The target is a DUF5776 domain-containing protein from Priestia.

Target sequence: MGTVKVLVDDLLYYNKKDWNAKVGKAKKDNVLTVVSKIKVKSAYIYELISGMYITAATKFLKFTSK

Starting antibody Fv, numbered sequentially along each chain: VH: QVQLVQSGAEVKKPGASVKVSCKASGYTSTEQLIHWVRQAPGQRLEWMGWIEVQVGVTRYSQKFQDRVTITRDTSTTTAYMELSSLRSEDTAVYYCALYQVSESLAFISIWGQGTMVTVSS VL: DIVMTQSPDSLAVSLGERATINCKSSQSLYRSSMGSNFLAWYQQKPGQPPNLLIYWASTRASGVPDRFSGSGSGTDFTLTISSLQAEDVAVYYCHQFYSGTSTFGGGTKVEIK

Backbone model:
């Protein structure tokens, strides 16, 4: 689907589709591979190729489509 | 090109732990997973888990999650796999492998040379 | 975990003949958002780590001869060696990485008849 470049110093990284499931922080300029975009309630999240999740909010990351 | 060099063969007693190292020639800011896969003599490949090298997040196979711990040290670009409460059936070659992300798709394409761990009384 | 089942466990094929290996997953490996099946094939020769042959079910890895082809989608996948060569004697594994977990099939040993 594409990649994201992290724009902030500490982007929260989740192991479930749940904001309580944080497991780490990605650093600014990390490049992550996105396999799908998922709607959860009123917001979107990205599923990463690793099976982990991040916010899809554009203020935190730059998406580049494949 | 990234290379993975593993620590040497180990002989252990049942009940002990083993910690195998996997030194990479470098890490990148692009997402990289170091996988651990074992193979007992004459047996199938078994995935044990992975660590994402920048964030340090892990995922483990259900079979091993109670006994395996995967870590890394970013300053030395080295990943580690520790297996505790060893049994004779843990005798195997242990591989680290890089899940390489390319333009097309991430896949495991770079393997360490393997580390033989022998568990015997 | 997603279960990967290979068949047959072993097969013997005459030089120059076709070898066919099947792999079945316990759930679909297809992601419509990617347009791809998260399935790879590996070749392993004695005393060596595995080598990647096929990824995305049907794409040959660099340097892999065209006699190797992958096909299938969803839950059913096939590796075909169109004209078996002596150097193709090995164990072949299918592999999935659909949702961040990894599973290998049981392997198929290919021998010369």

All structures and outcomes here reflect what a computer model predicts, and none is a laboratory measurement.

## Leucine in CDR-H2

What does heavy-chain Q54L do? It improves predicted binding. Gln54 only grazes target Asn30, whereas leucine packs against it, suggesting that a nonpolar surface suits this spot. The variant becomes the parent sequence.

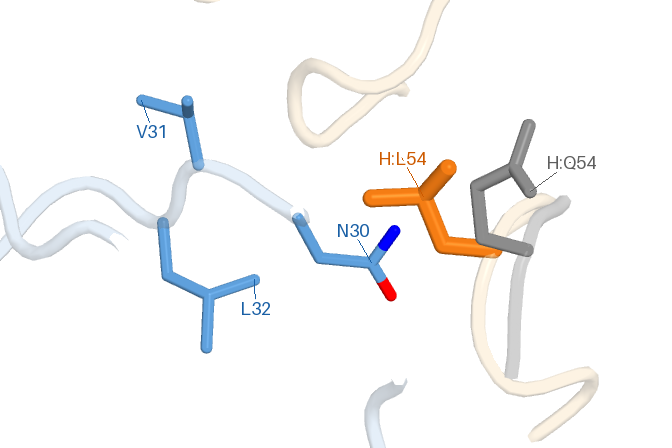
Heavy-chain Q54L beside target Asn30, Val31 and Leu32, with the old side chain gray, the new one orange and target residues blue. Only one of the repeated predictions is pictured each time, with dashes for its possible hydrogen bonds; the description keeps to bonds found in a majority of the models.

## CDR-H2 with CDR-L1

How does heavy-chain T58L + light-chain R31F + S33G fare? Predicted binding is sharply reduced. Phe31 packs along target Val34 to Ser36 but cannot keep arginine's salt bridge to target Glu47. Gly33 and Leu58 make no lasting contact. The pose shifts, and heavy-chain Ser29 and Glu31 lose their backbone hydrogen bonds to target Val31.

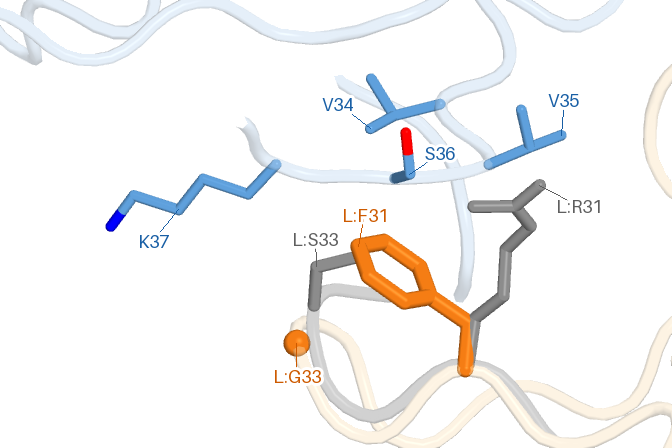
Light-chain R31F + S33G near target Val34 to Lys37, with the old binder overlaid on the new pose.

## Three loops at once

What about heavy-chain Y99I + light-chain M34L + F97Y? Predicted binding is reduced. Leu34 keeps methionine's contacts with target Met1 and Val35. However, Tyr99 packed against target Ile49 and Phe97 brushed it, and neither replacement holds on. Uncovering that hydrophobic residue may be the cost.

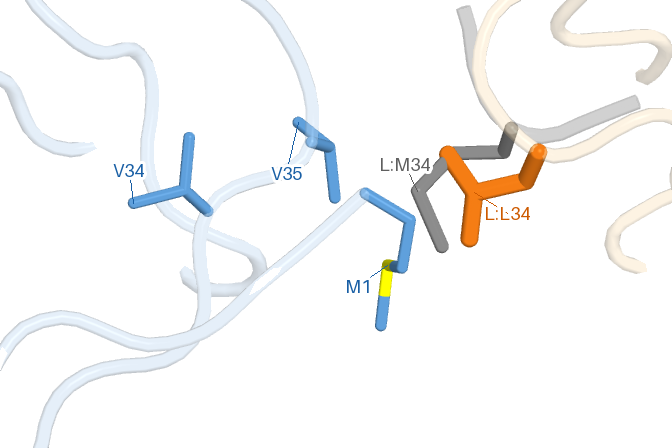
Light-chain M34L with target Met1, Val34 and Val35.

## Asparagine at 59

Does heavy-chain R59N matter? Predicted binding is essentially unchanged. Arg59 only skims target Asn15 and Ser50 to Met52, so losing those contacts apparently costs little. The parent sequence stays.

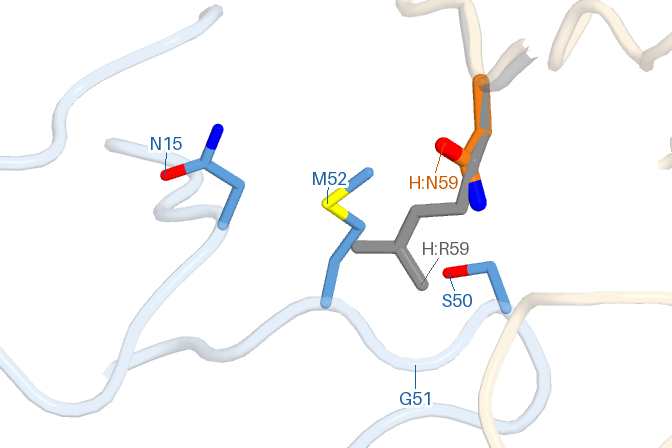
Heavy-chain R59N near target Asn15, Ser50, Gly51 and Met52.

## Glycine in CDR-H1

What follows from heavy-chain S29G + Y99I + light-chain S99D? Predicted binding is greatly reduced. Gly29 loses serine's backbone hydrogen bond to target Val31, Ile99 again misses target Ile49, and Asp99 remains peripheral. Heavy-chain Glu31 also loses its bonds to target Tyr13 and Val31. Glycine's flexibility may loosen the loop, though this variant cannot isolate that.

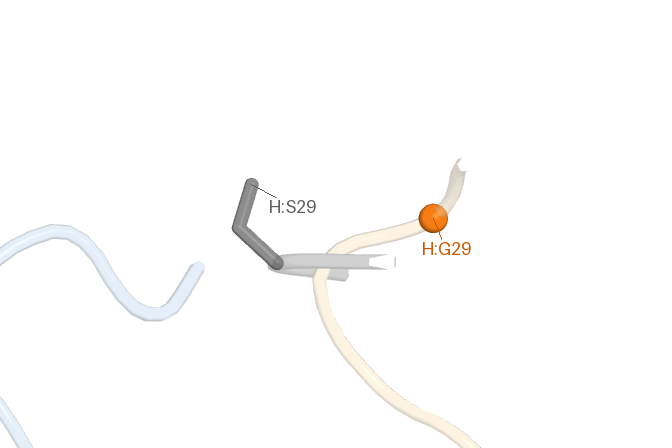
Heavy-chain S29G, with the old binder overlaid on the new pose and no target residue close enough to draw.

## Tyrosine at 59

How does heavy-chain R59Y compare? It reduces predicted binding. Tyrosine gives up arginine's glancing contacts, but so did asparagine, so the contacts do not explain the difference.

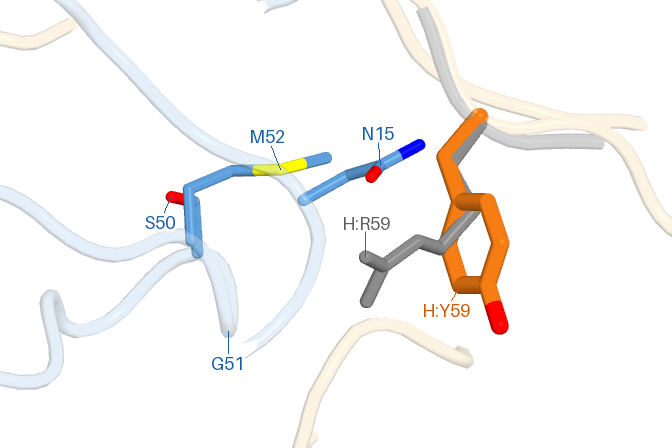
Heavy-chain R59Y near target Asn15, Ser50, Gly51 and Met52.

## A shorter acid

What happens with heavy-chain E52D? Predicted binding holds about level. Asp52 hydrogen-bonds to target Tyr13, which glutamate only brushed. Perhaps offsetting this, heavy-chain Glu31 loses its bond to the target Thr33 backbone, and heavy-chain Tyr99 leaves target Ile49. The mutation is not kept.

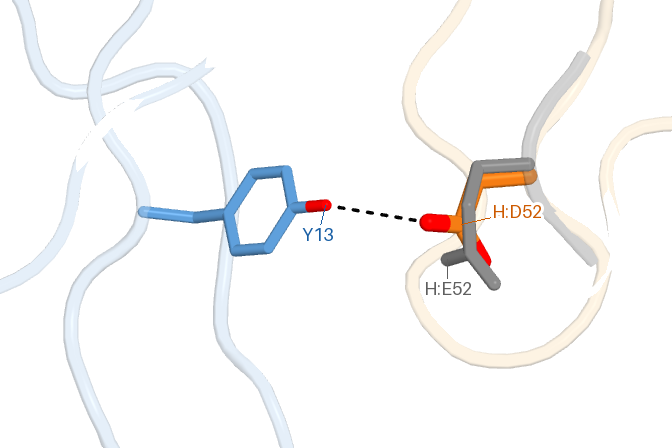
Heavy-chain E52D beside target Tyr13.

## CDR-H1 with CDR-H3

What comes of heavy-chain L33P + Y99N + A106M? Predicted binding is severely reduced, and the complex has no reliable arrangement. In the parent sequence, Leu33 rests on target Ser50, Tyr99 packs against target Ile49, and Ala106 grazes it. Proline could distort the backbone and asparagine removes an aromatic surface, but the cause is uncertain.

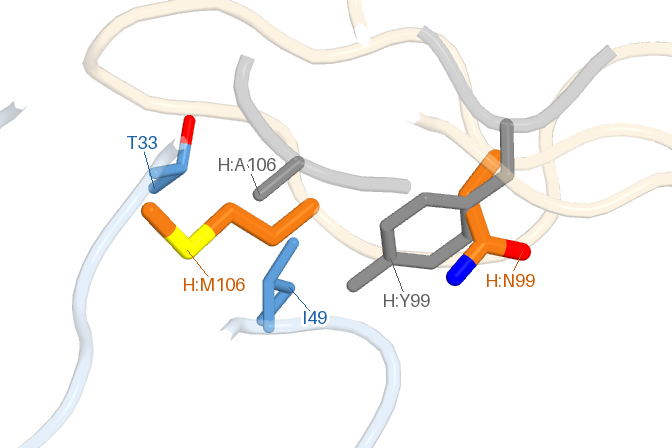
Heavy-chain A106M + Y99N near target Thr33 and Ile49.

## Glycine in CDR-H3

Does heavy-chain E103G make a difference? Predicted binding is about the same. Both residues merely brush target Lys66, so the opposite charges seem to contribute little. The parent sequence is retained.

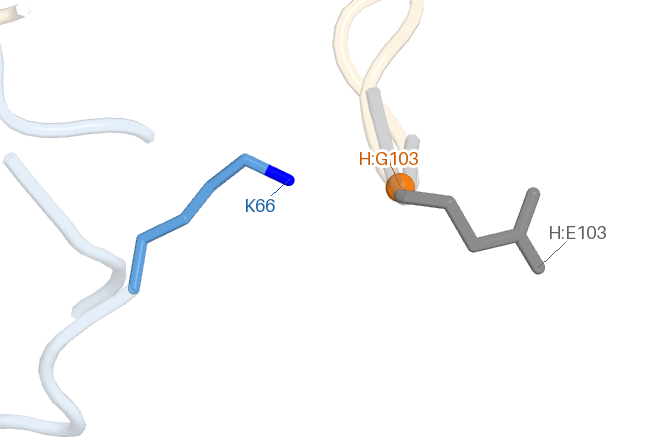
Heavy-chain E103G near target Lys66.

## One base for another

What does light-chain R31K bring? Predicted binding is improved. Like arginine, lysine packs on target Val35 and forms a salt bridge with target Glu47. Elsewhere, heavy-chain Leu105 reaches target Lys66 and light-chain Ser33 reaches target Met1, while some packing on target Ile49 and Ser50 is lost. The contacts give no clear reason for the gain. This variant becomes the parent sequence.

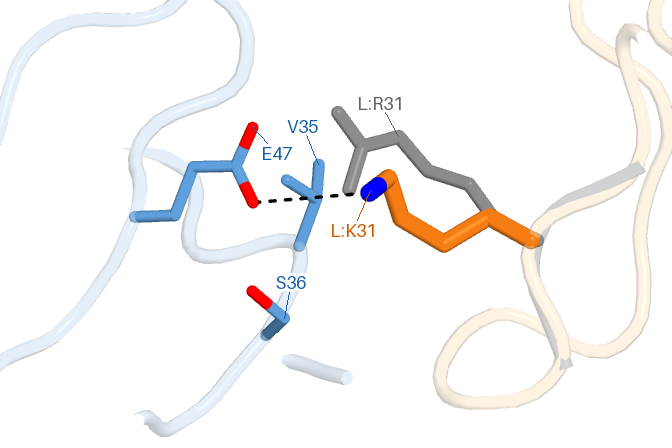
Light-chain R31K with target Val35, Ser36 and Glu47.

## Larger nonpolar side chains

How does heavy-chain L54F + V101L + light-chain S99G do? Predicted binding is reduced. Phe54 still meets target Asn30, Leu101 still meets target Thr33 and Ile49, and Gly99 remains marginal. The extra bulk finds no new partners, but the contacts leave the drop unexplained.

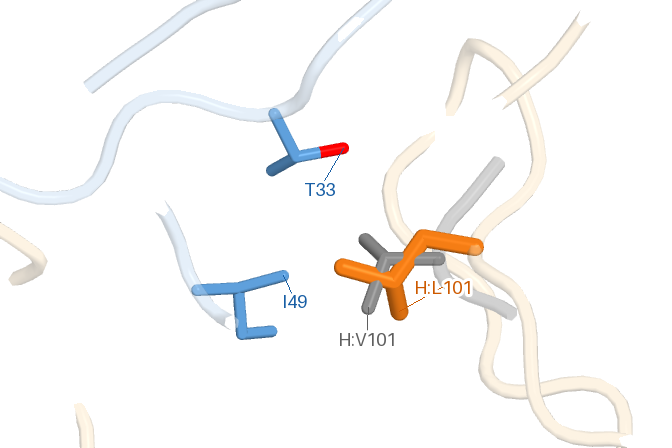
Heavy-chain V101L against target Thr33 and Ile49.

## Isoleucine at 59

And heavy-chain R59I? Predicted binding is strongly reduced. Isoleucine packs on target Met52, which arginine only skimmed, and some packing returns at target Ile49 and Ser50. But heavy-chain Leu105 loses target Lys66, while light-chain Ser33 and Phe38 lose target Met1 and Val35, respectively. Taken with asparagine and tyrosine, this suggests position 59 prefers polar side chains without much hydrophobic bulk.

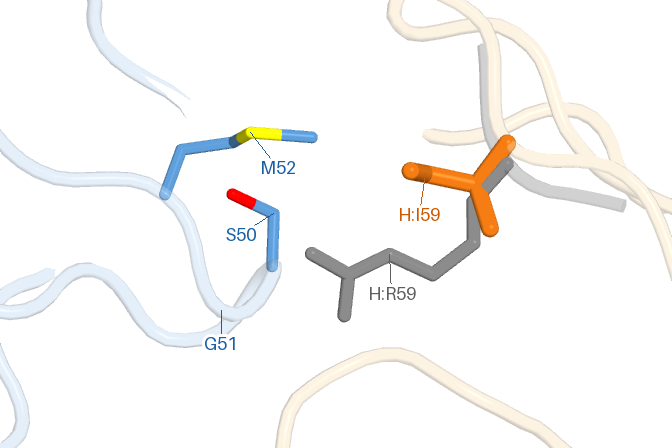
Heavy-chain R59I near target Ser50, Gly51 and Met52.

## Three mutations in CDR-H2

What about heavy-chain L54F + V57L + R59L? Predicted binding is heavily reduced, with no dependable pose to inspect. In the parent sequence, Leu54 packs on target Asn30, and Val57 on target Tyr13, Val23 and Met52. Larger residues may crowd these sites, and position 59 again turns hydrophobic, but the effects cannot be separated.

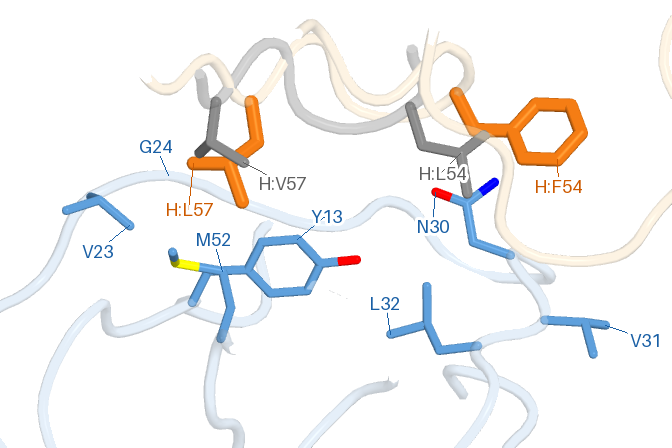
Heavy-chain V57L + L54F near target Tyr13, Val23, Asn30 and Met52.

## Aspartate in CDR-L1

What is the effect of light-chain S33D? Predicted binding is effectively unchanged. Aspartate keeps the packing on target Met1 and Ser36, and trades serine's hydrogen bond to the target Val35 backbone for bonds to target Ser36 and the Lys37 backbone. The exchange looks even, and the parent sequence stands.

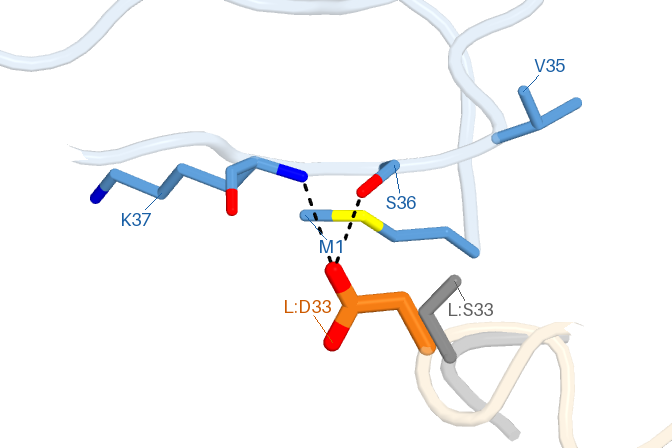
Light-chain S33D with target Met1, Val35, Ser36 and Lys37.

## Histidine, aspartate and alanine

How does heavy-chain T30H + light-chain S33D + S99A fare? Predicted binding is improved. His30 packs against target Val31, which threonine only grazed. Asp33 repeats its new hydrogen bonds, and Ala99 stays peripheral. Heavy-chain Glu31 and light-chain Phe38 gain packing on target Ile49, and heavy-chain Val101 adds a backbone hydrogen bond to target Thr33.

Since S33D alone was neutral, the gain probably needs at least one of the other mutations. All three enter the parent sequence.

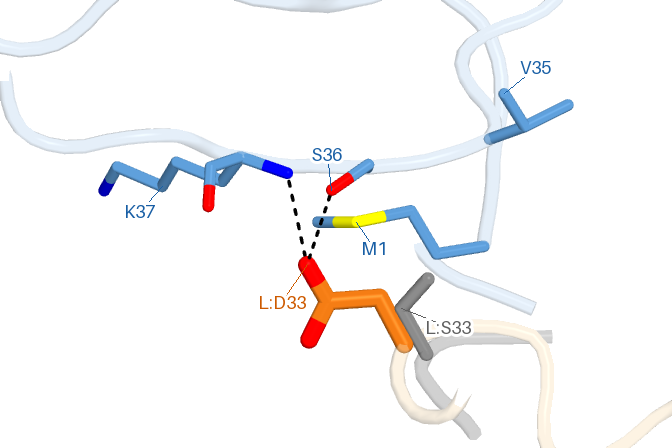
Light-chain S33D in the combined variant, with target Met1, Val35, Ser36 and Lys37.

## Isoleucines and a glutamate

What does heavy-chain E52I + V55I + V101E do? Predicted binding is markedly reduced. Ile52 trades a brush with target Tyr13 for packing on target Ser50, and Ile55 loses valine's contact with target Ala26. Glu101 abandons target Thr33 and Ile49, plausibly because a charge suits that partly hydrophobic patch poorly. Heavy-chain Glu31 also loses its bonds to target Thr33 and Ser50.

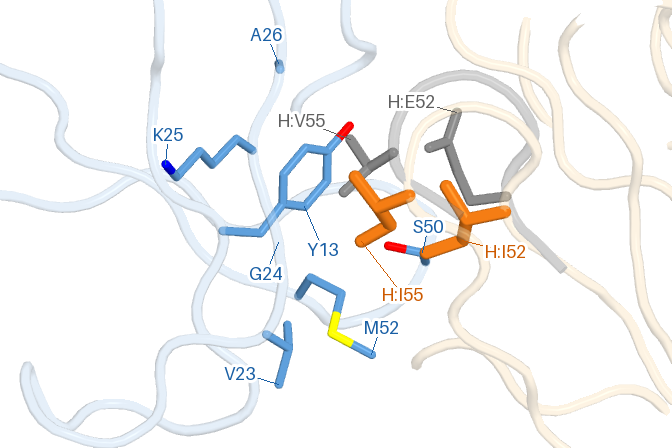
Heavy-chain V55I + E52I near target Tyr13, Val23 to Ala26, Ser50 and Met52.

## What this target wants

The best design carries heavy-chain T30H + Q54L and light-chain R31K + S33D + S99A. Its predicted binding is greatly improved over the start, and its interface is modelled with confidence.

Final sequence: VH: QVQLVQSGAEVKKPGASVKVSCKASGYTSHEQLIHWVRQAPGQRLEWMGWIEVLVGVTRYSQKFQDRVTITRDTSTTTAYMELSSLRSEDTAVYYCALYQVSESLAFISIWGQGTMVTVSS VL: DIVMTQSPDSLAVSLGERATINCKSSQSLYKSDMGSNFLAWYQQKPGQPPNLLIYWASTRASGVPDRFSGSGSGTDFTLTISSLQAEDVAVYYCHQFYAGTSTFGGGTKVEIK

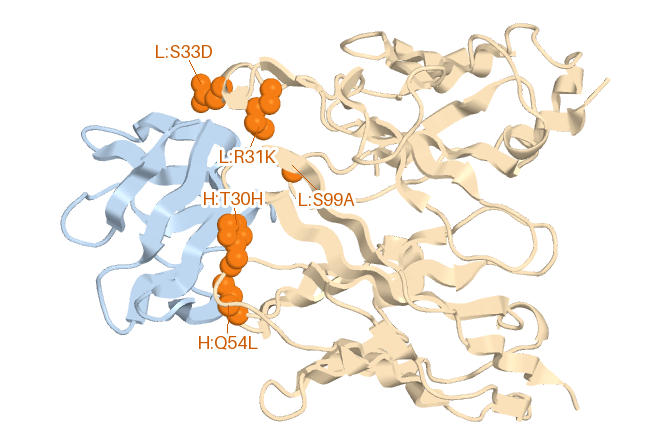
The final complex, with the target pale blue, the binder pale orange and side chains that differ from the start as orange spheres.

The predictions favor a CDR-H1 that pairs with the target's strand: heavy-chain Ser29 and Glu31 bond backbone to backbone with target Val31, and His30 packs against it. Glu31 also hydrogen-bonds to target Tyr13, Thr33 and Ser50.

Modest nonpolar side chains are favored at heavy-chain 54, 55, 57 and 101, covering target Asn30, the patch around Tyr13, and Thr33 with Ile49. On the light chain, the predictions favor lysine at 31 opposite target Glu47, serine or aspartate at 33 for hydrogen bonding, and hydrophobic Met34, Phe38 and Phe97 over target Met1, Val35 and Ile49.

The clearest thing to avoid is a bulky hydrophobic residue at heavy-chain 59. Combined variants also caution against disturbing the CDR-H1 backbone, replacing heavy-chain Tyr99, enlarging the CDR-H2 packing residues, charging heavy-chain 101 or removing the salt bridge to target Glu47.